Student: The target is a methyltransferase: MHLPEYERLITALAERVAPGGVLVLSDAVDLTSDRTPDSPYTSVMRAMWRGLRSTIGTDVSWVPSYPHLLRGAGLGPVAAEIHVPPLQPGSPISRFWADTWERSRQAMVATGLVDDAAVDAAVRYLGSDACAALSAGMLTVWGWKPEEDPAVGS

The starting minibinder is: MIILILWPKDKEDEEEVYELVKDVDPNAFIFVFPGDDFPPEKFEKLRRFFMPFWEFDLLPRYPPYIEE

Backbone model:
């Protein structure tokens, strides 16, 4: 359901880009939590993504599809980058996740994957000397609108 | 979601882009830069502006959903 909505949007946005222009999309992506040794952080991230999907329908699993969607909308060349910040005690990304988990707490607990104590432990972990992992990151994707094709314009 | 458009077809399309995106994602951040003199090196700088979004307090669309 959500993928067709994004496909229609991306197509409509691409139509409004001038020849030689560019469309850029950025969104959260988590490629590291399932590939990192278990920790209080990884446990709650799974619950956070599940809770967001179950309540407001946010599904970051579609974000890796953005390059395909841009190409399907007629943009090219298409390129992407992922920024993966390290988790460090008190770092900006650590504070960002702690704030996000607090806002998402009820949905996270409702999944049954974590309880309030697990969320509290993860917040303490983000401020502790044990905090060391790669965070969920941000995917940035861009595609260029082709210059007008003389074969089409003839 | 953060959306950046360089060189819209029409400067007046900026408002329509805003409406299209907000209808799908009311929490999106949208940036439109009109003009046909945008060189590639400026694109690289603009693109990288959004990489550390937590440093600019550009929170993603992960709103609280406790009461709905």
């Amino acid at each position: 359901m959500h993928l067709p909505e994004y496909e229609r949007l991306i197509t409509a946005l691409a139509e409004r880009v001038a020849p030689g222009g560019v469309l850029v999309l950025s969104d959260a992506v988590d490629l590291t939590s399932d590939r990192t040794p278990d920790s209080p952080y990884t446990s709650v991230m799974r619950a956070m993504w599940r809770g967001l999907r179950s309540t407001i329908g946010t599904d970051v699993s579609w974000v890796p599809s953005y390059p395909h969607l841009l190409r399907g909308a007629g943009l090219g060349p298409v390129a992407a980058e992922i920024h993966v910040p390290p988790l460090q005690p008190g770092s900006p990304i650590s504070r960002f996740w702690a704030d996000t988990w607090e806002r998402s707490r009820q949905a996270m607990v409702a999944t049954g994957l974590v309880d309030d104590a697990a969320v509290d432990a993860a917040v303490r972990y983000l401020g502790s000397d044990a905090c060391a992992a790669l965070s969920a990151g941000m995917l940035t994707v861009w595609g260029w609108k082709p210059e007008e094709d003389p074969a089409v314009g003839s | 979601m953060i959306i950046l458009i360089l060189w819209p077809k029409d400067k007046e399309d900026e408002e329509e882009v805003y409406e299209l995106v907000k209808d799908v994602d009311p929490n999106a951040f949208i940036f439109v830069f009109p003009g046909d003199d945008f060189p590639p090196e400026k694109f690289e700088k603009l693109r990288r502006f959004f990489m550390p979004f937590w440093e600019f307090d550009l929170l993603p669309r992960y709103p609280p959903y406790i009461e709905e």

Tutor: Every structure and binding outcome here is a computed prediction, not a measurement.

Student: True or false: the binder mutant P8->I is predicted to bind less tightly than the starting design.

Tutor: False; it is predicted to bind more tightly and becomes the template, the best design so far, on which mutants are built. Proline only grazes target R16 and A18, and isoleucine grazes these and V17. Those contacts explain little, but isoleucine may suit this strand position better.

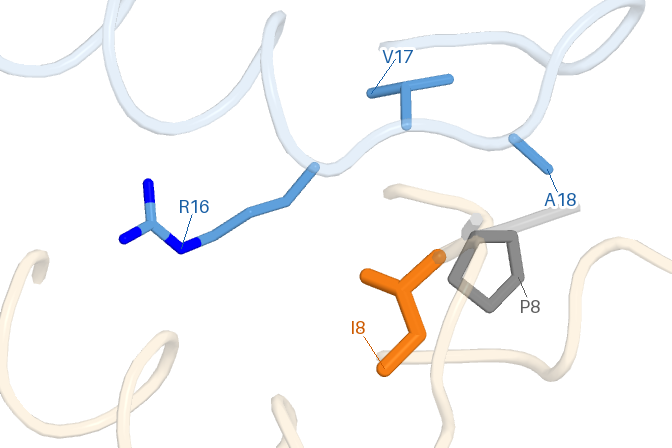
P8->I beside target R16, V17 and A18, with the old side chain gray, the new one orange and target residues blue. The close-ups each come from a single predicted structure, whose polar contacts are dashed; the text follows the consensus of the predictions, so the two can differ.

Student: For M1->W + F53->M + W54->F, which way does predicted binding move?

Tutor: Downward. Binder M1 packs against target Y6 and Y66 and hydrogen-bonds to Y6 and D27, whereas tryptophan only brushes the surface. M53 loses target M138, although F54 reaches it and other nonpolar residues. No single mutation can be blamed.

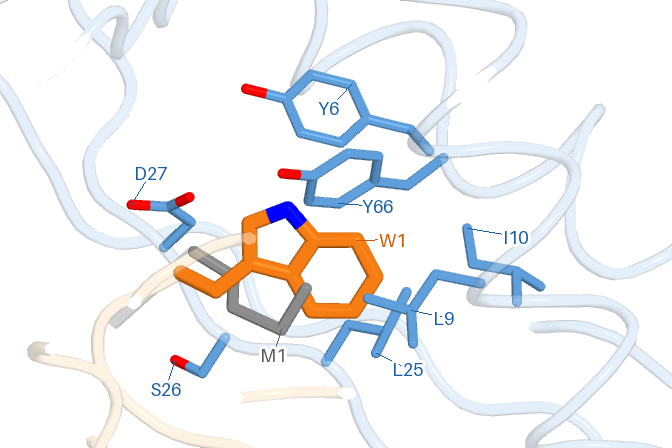
M1->W among target residues including Y6, S26, D27 and Y66.

Student: Does D25->M + N27->F give better predicted affinity than the template has?

Tutor: No, poorer. Binder D25 hydrogen-bonds to target Y6, while methionine finds no lasting partner, and position 27 has none before or after. Trading a polar contact for two unused greasy side chains may be the cost.

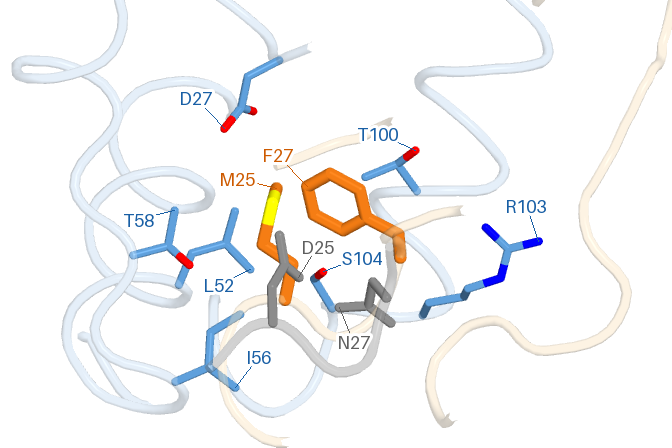
D25->M + N27->F, with the old binder overlaid on the new pose and target residues including L52, I56 and R103.

Student: True or false: L4->E is predicted to bind less tightly than the template.

Tutor: True. Binder L4 nestles against target L13, L23 and L25. Glutamate gives these up for packing and a backbone hydrogen bond with target V24. That hydrophobic patch is probably a poor home for a charge.

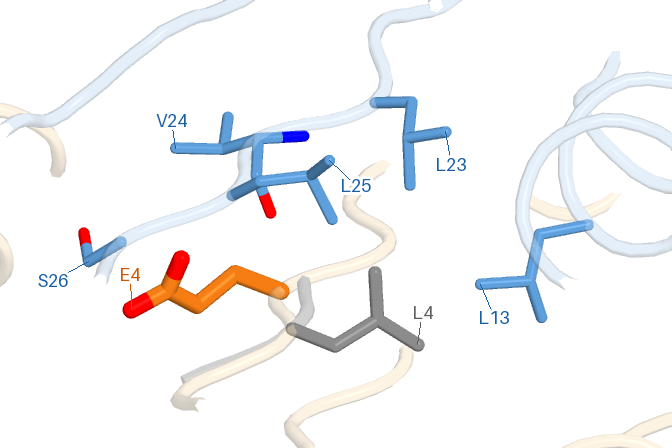
L4->E with target L13, L23, V24, L25 and S26.

Student: For R47->M + F53->Y, what is the direction of any change?

Tutor: There is essentially none in predicted binding, so the template stays. Binder position 47 exchanges a salt bridge to target E81 and contact with W142 for contact with target V24. Tyrosine loses target M138, the only steady partner of F53 in this template.

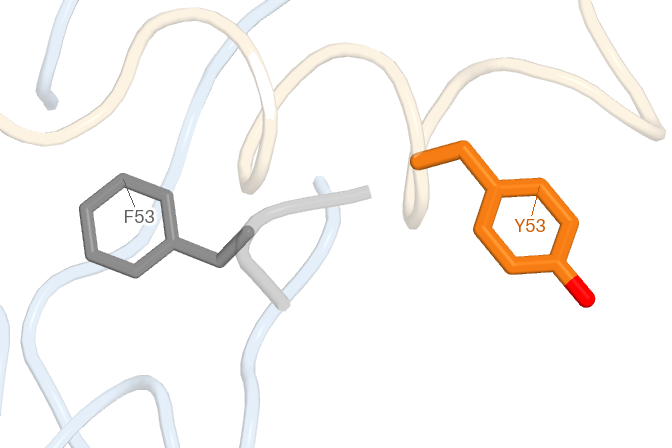
F53->Y, with the old binder overlaid on the new pose and no target residue near enough to draw.

Student: Does L6->I + F50->P give better affinity?

Tutor: Yes, predicted affinity improves, and both mutations enter the template. Binder I6 keeps leucine's contacts with target L13, V17 and L23. In the loop, P50 rests against target S26 and M138, where phenylalanine has no stable contact. Binder R48 and D57 also gain salt bridges to target E81 and R103, respectively. Proline may set the loop in a useful shape, though neither mutation appears alone.

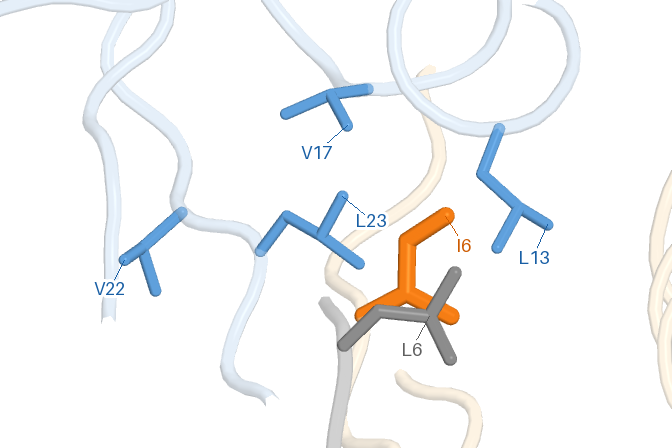
L6->I with target L13, V17, V22 and L23.

Student: True or false: M51->Q + P60->V is expected to weaken binding.

Tutor: False; predicted binding is roughly equal, and the template stands. Binder Q51 keeps methionine's contact with target H83 and adds a hydrogen bond to E81. Position 60 loses only a glancing touch on target W49 and L52.

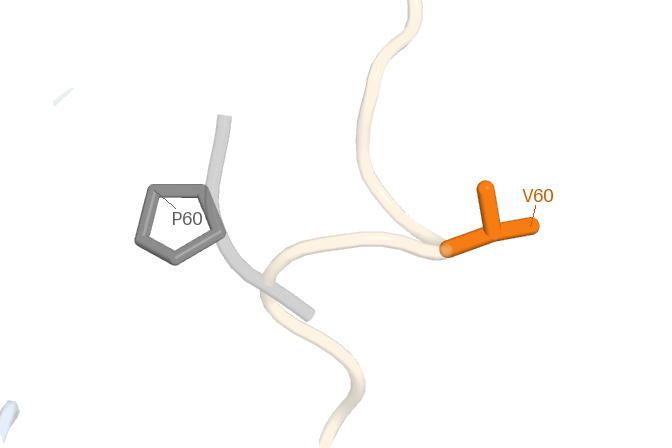
P60->V, with the old binder overlaid on the new pose and no target residue near enough to draw.

Student: Which way does K9->L + F53->Y move binding?

Tutor: Downward in the prediction. Binder F53 now sits among target P85, I93, F96, W97, G137 and M138. Tyrosine instead hydrogen-bonds to target D99, and the pose shifts. Its hydroxyl may suit that nonpolar pocket poorly, but position 9 also loses its backbone bond to target R16.

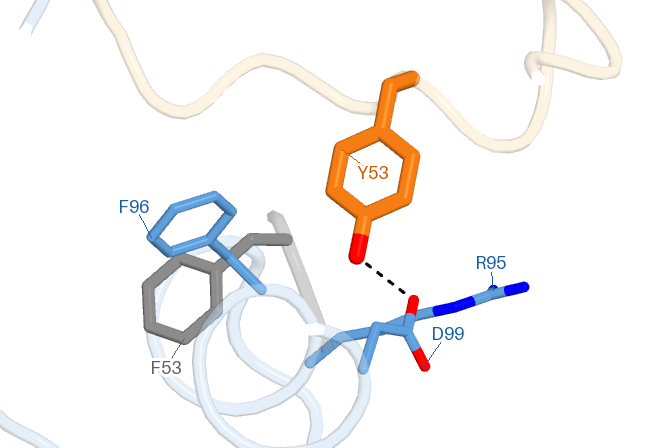
F53->Y with target R95, F96 and D99, the old binder overlaid on the new pose.

Student: Does I6->M + F38->S improve on the template's affinity?

Tutor: No, modelled affinity is about equal. Binder M6 keeps target V17 and L23 but swaps L13 for R16, and serine loses the contacts of F38 with target V22 and W144. The binder shifts, bringing its P39 and P40 against target G21 and W144, which may compensate.

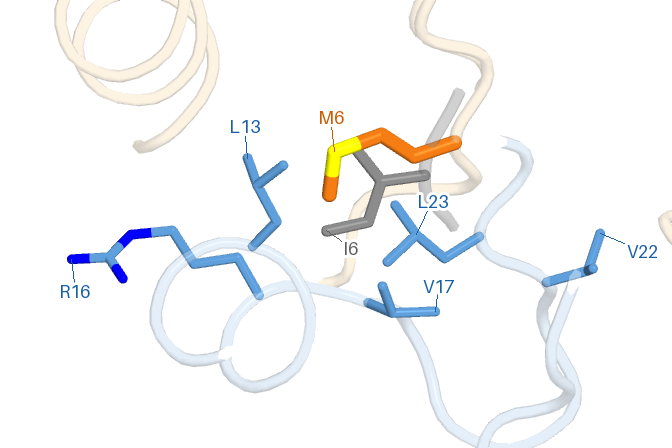
I6->M with target L13, R16, V17, V22 and L23.

Student: True or false: W7->M + R48->N is predicted to bind less tightly.

Tutor: True. Binder M7 retains tryptophan's backbone bonds to target A18 and V22, but neutral N48 loses the salt bridge to target E81. The lost charge pair, the smaller side chain at 7, or both could be responsible.

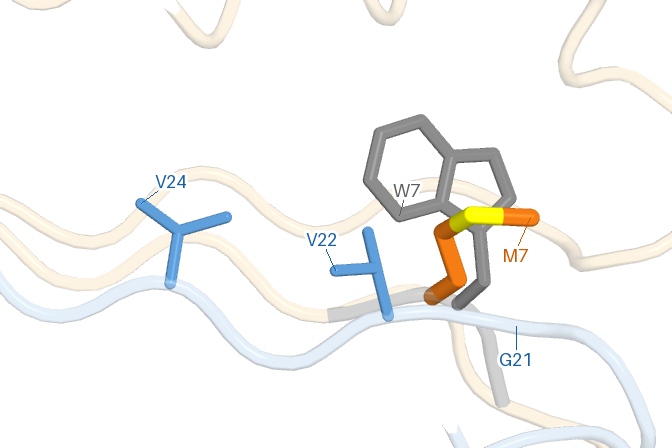
W7->M with target G21, V22 and V24.

Student: For L4->I + I6->V + F43->A, in which direction does binding go?

Tutor: Downward: predicted binding deteriorates. Binder I4 loses target L23, and V6 loses target L13 and V17. Binder F43 spans target V22, V24, W142 and W144, whereas alanine scarcely reaches W144. The pose shifts, plausibly because too much hydrophobic bulk disappears at once.

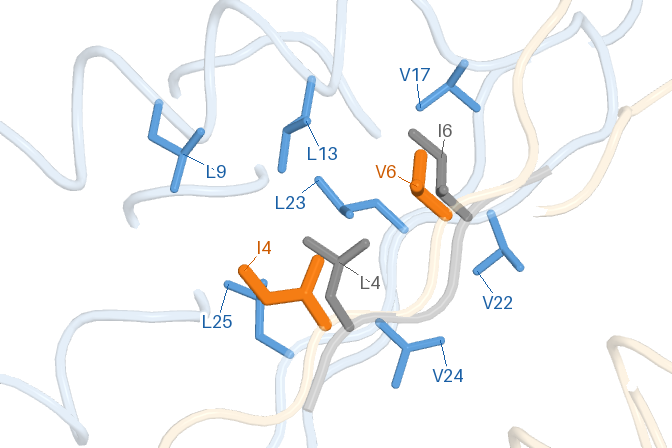
L4->I + I6->V with target residues including L13, V17, L23 and L25.

Student: Does I5->L give better affinity?

Tutor: No, the prediction is about equal. Both residues lie against target V24 and share a backbone hydrogen bond with it, so the different branching seems to matter little.

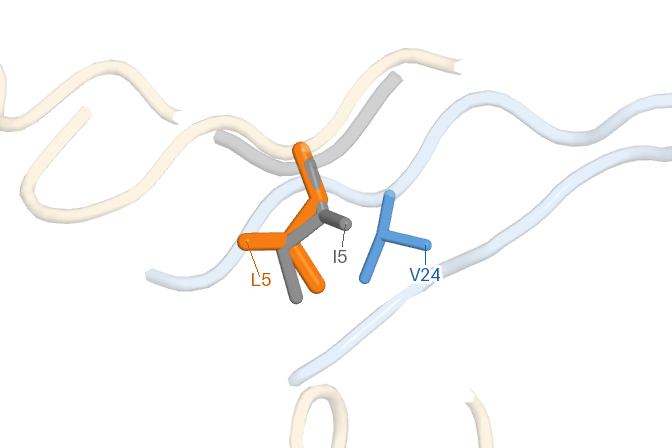
I5->L beside target V24.

Student: True or false: W7->E lowers predicted affinity.

Tutor: True. The backbone bonds to target A18 and V22 survive, but binder positions 7 and 43 both stop packing against V22, and binder F38 leaves target W144. Tryptophan probably supports a hydrophobic cluster that glutamate cannot.

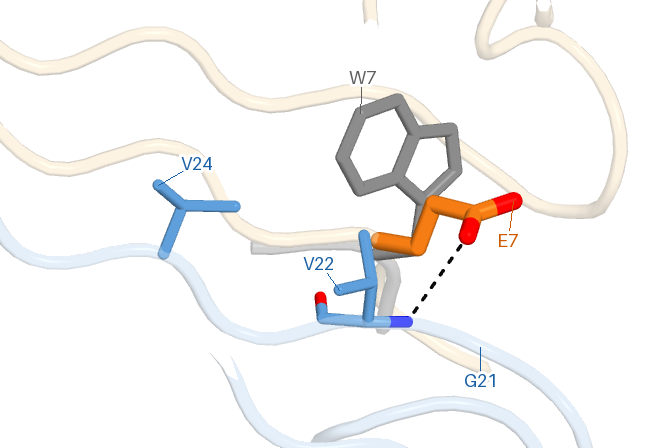
W7->E with target G21, V22 and V24.

Student: For I2->L + W54->Y + R61->G, which way does binding move?

Tutor: Neither way appreciably, by prediction. Binder L2 keeps target Y6 and adds L25 and Y66. Binder Y54 preserves tryptophan's packing with target P85, P92, I93 and F96 and hydrogen-bonds to H83. Position 61 only skims the target in either form.

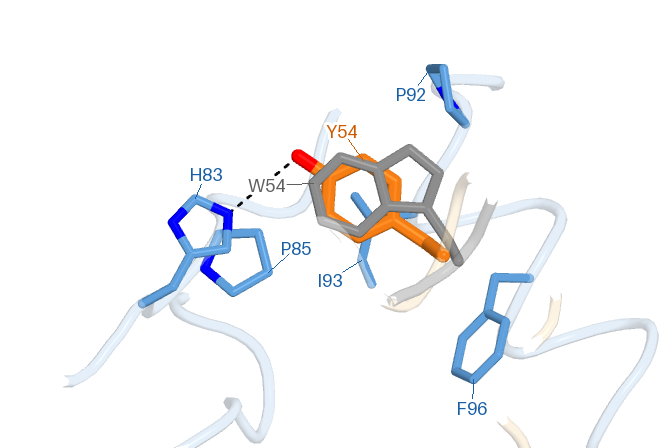
W54->Y with target H83, P85, P92, I93 and F96.

Student: Does I2->L alone give better affinity?

Tutor: No, computed affinity is about equal, so I2 stays. Leucine trades target Y6 for L25 and Y66, apparently an even exchange of nonpolar contact.

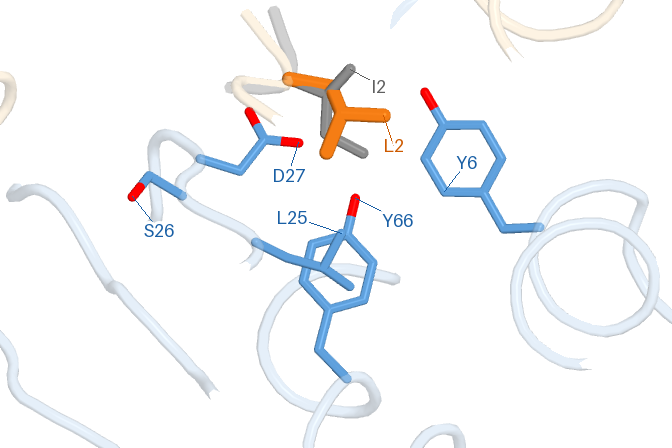
I2->L with target Y6, L25, S26, D27 and Y66.

Student: True or false: I3->N + I8->G + F53->K is predicted to bind less tightly.

Tutor: True, far less tightly. Binder N3 keeps the backbone pairing with target S26, and position 8 remains at the fringe. Lysine abandons the pocket that F53 fills, and the pose shifts. A charge likely suits that pocket badly, and glycine may loosen the strand, but their shares cannot be separated.

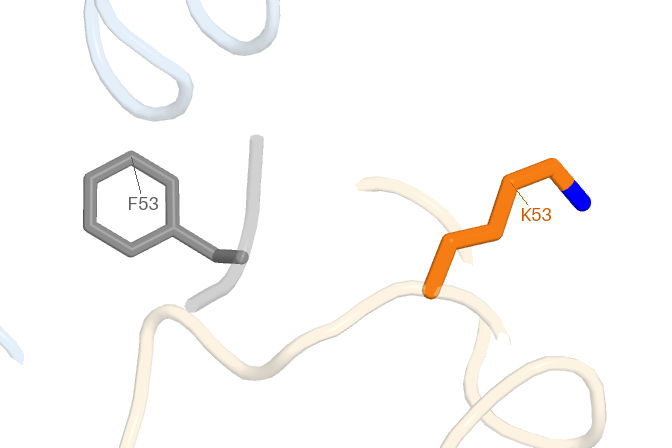
F53->K, with the old binder overlaid on the new pose and no target residue near enough to draw.

Student: For D25->N + W54->Y + P60->G, what is the direction of any change?

Tutor: Predicted binding holds about level. Binder N25 loses the hydrogen bond to target Y6, and G60 gives up only faint contacts. Y54 again covers target P85, P92, I93 and F96, suggesting that a smaller aromatic ring can serve here.

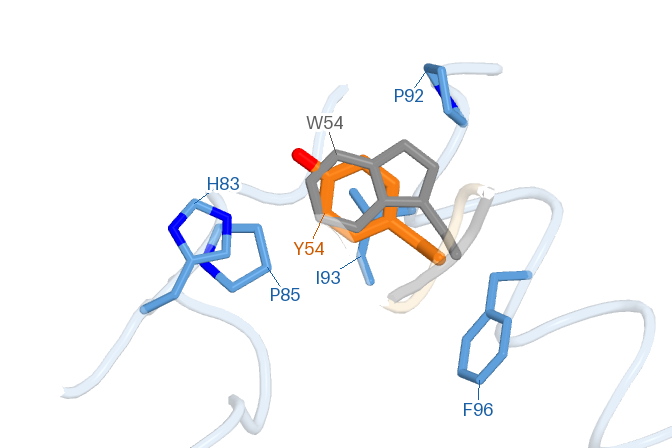
W54->Y with target H83, P85, P92, I93 and F96.

Student: Does L4->V + K9->E + P39->I give better affinity than the template has?

Tutor: Yes, better predicted affinity, and all three mutations carry forward. Binder V4 keeps target L25 but loses L13 and L23. Binder E9 retains lysine's backbone bond to target R16 and contact with A18, and adds P19, though it lies near the like-charged target E148. Position 39 has no lasting contact either way. The contacts do not clearly explain the gain.

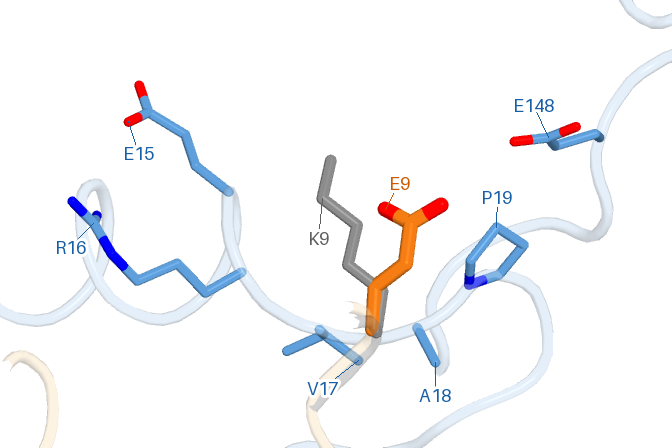
K9->E with target residues including R16, A18, P19 and E148.

Student: True or false: E9->R + V17->F + D25->G is expected to bind less tightly.

Tutor: True, and the predicted drop is large. Binder R9 keeps the backbone bond to target R16 but loses P19 and lies near the positive target K145. Binder F17 presses against target L13 and R16, which valine hardly reaches, while G25 loses contact with target M1. Repulsion, crowding and a looser loop could each contribute.

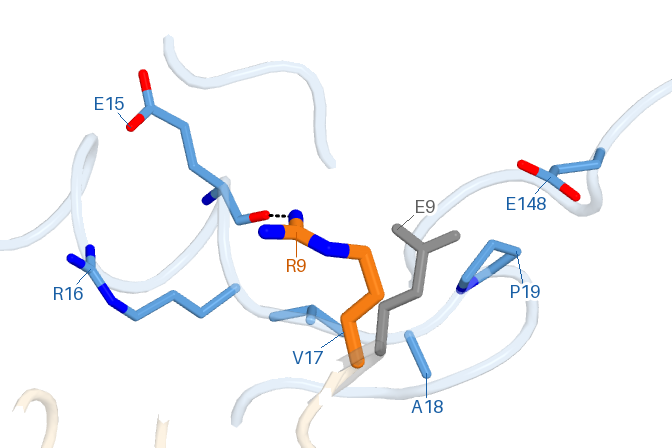
E9->R with target residues including E15, R16, A18 and P19.

Student: Which design is best overall?

Tutor: The one carrying L4->V + L6->I + P8->I + K9->E + P39->I + F50->P. It is predicted to bind far better than the start, with a confidently modelled interface. Its sequence is: MIIVIIWIEDKEDEEEVYELVKDVDPNAFIFVFPGDDFIPEKFEKLRRFPMPFWEFDLLPRYPPYIEE

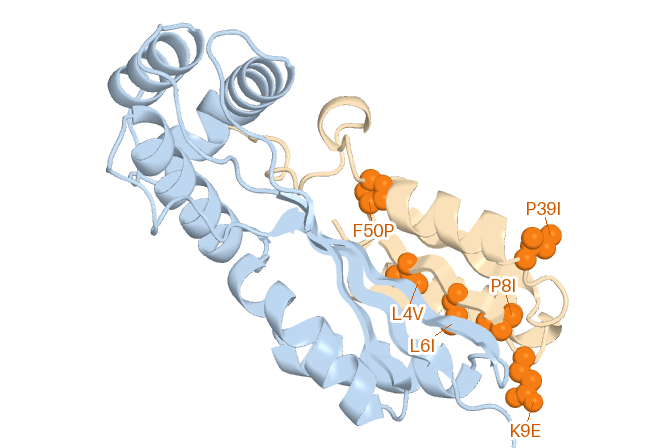
The final complex, with the target pale blue, the binder pale orange and side chains that differ from the start as orange spheres.

Student: What does this target want from a binder?

Tutor: The predictions favor a hydrophobic strand whose backbone pairs with target S26, V24, V22 and A18 through binder positions 3, 5 and 7. Aliphatic side chains at 4 and 6 cover target L13, V17, L23 and L25. Tryptophan suits position 7, and isoleucine is preferred to proline at 8.

Beyond the strand, they favor aromatics on nonpolar patches: binder F43 against target W142 and W144, and binder F53 and W54 around target P85, I93 and F96, with tyrosine tolerated at 54 and proline nearby at 50. These preferences rest on combined mutations, so they are less certain. In the best model, binder Y62 also lies against target L52 and M108, and salt bridges join binder E16 to target R16, binder R47 and R48 to target E81, and binder D57 to target R103.

The predictions argue against glutamate at binder position 4 or 7 and, more tentatively, against shrinking F43 or putting a polar or charged group at 53.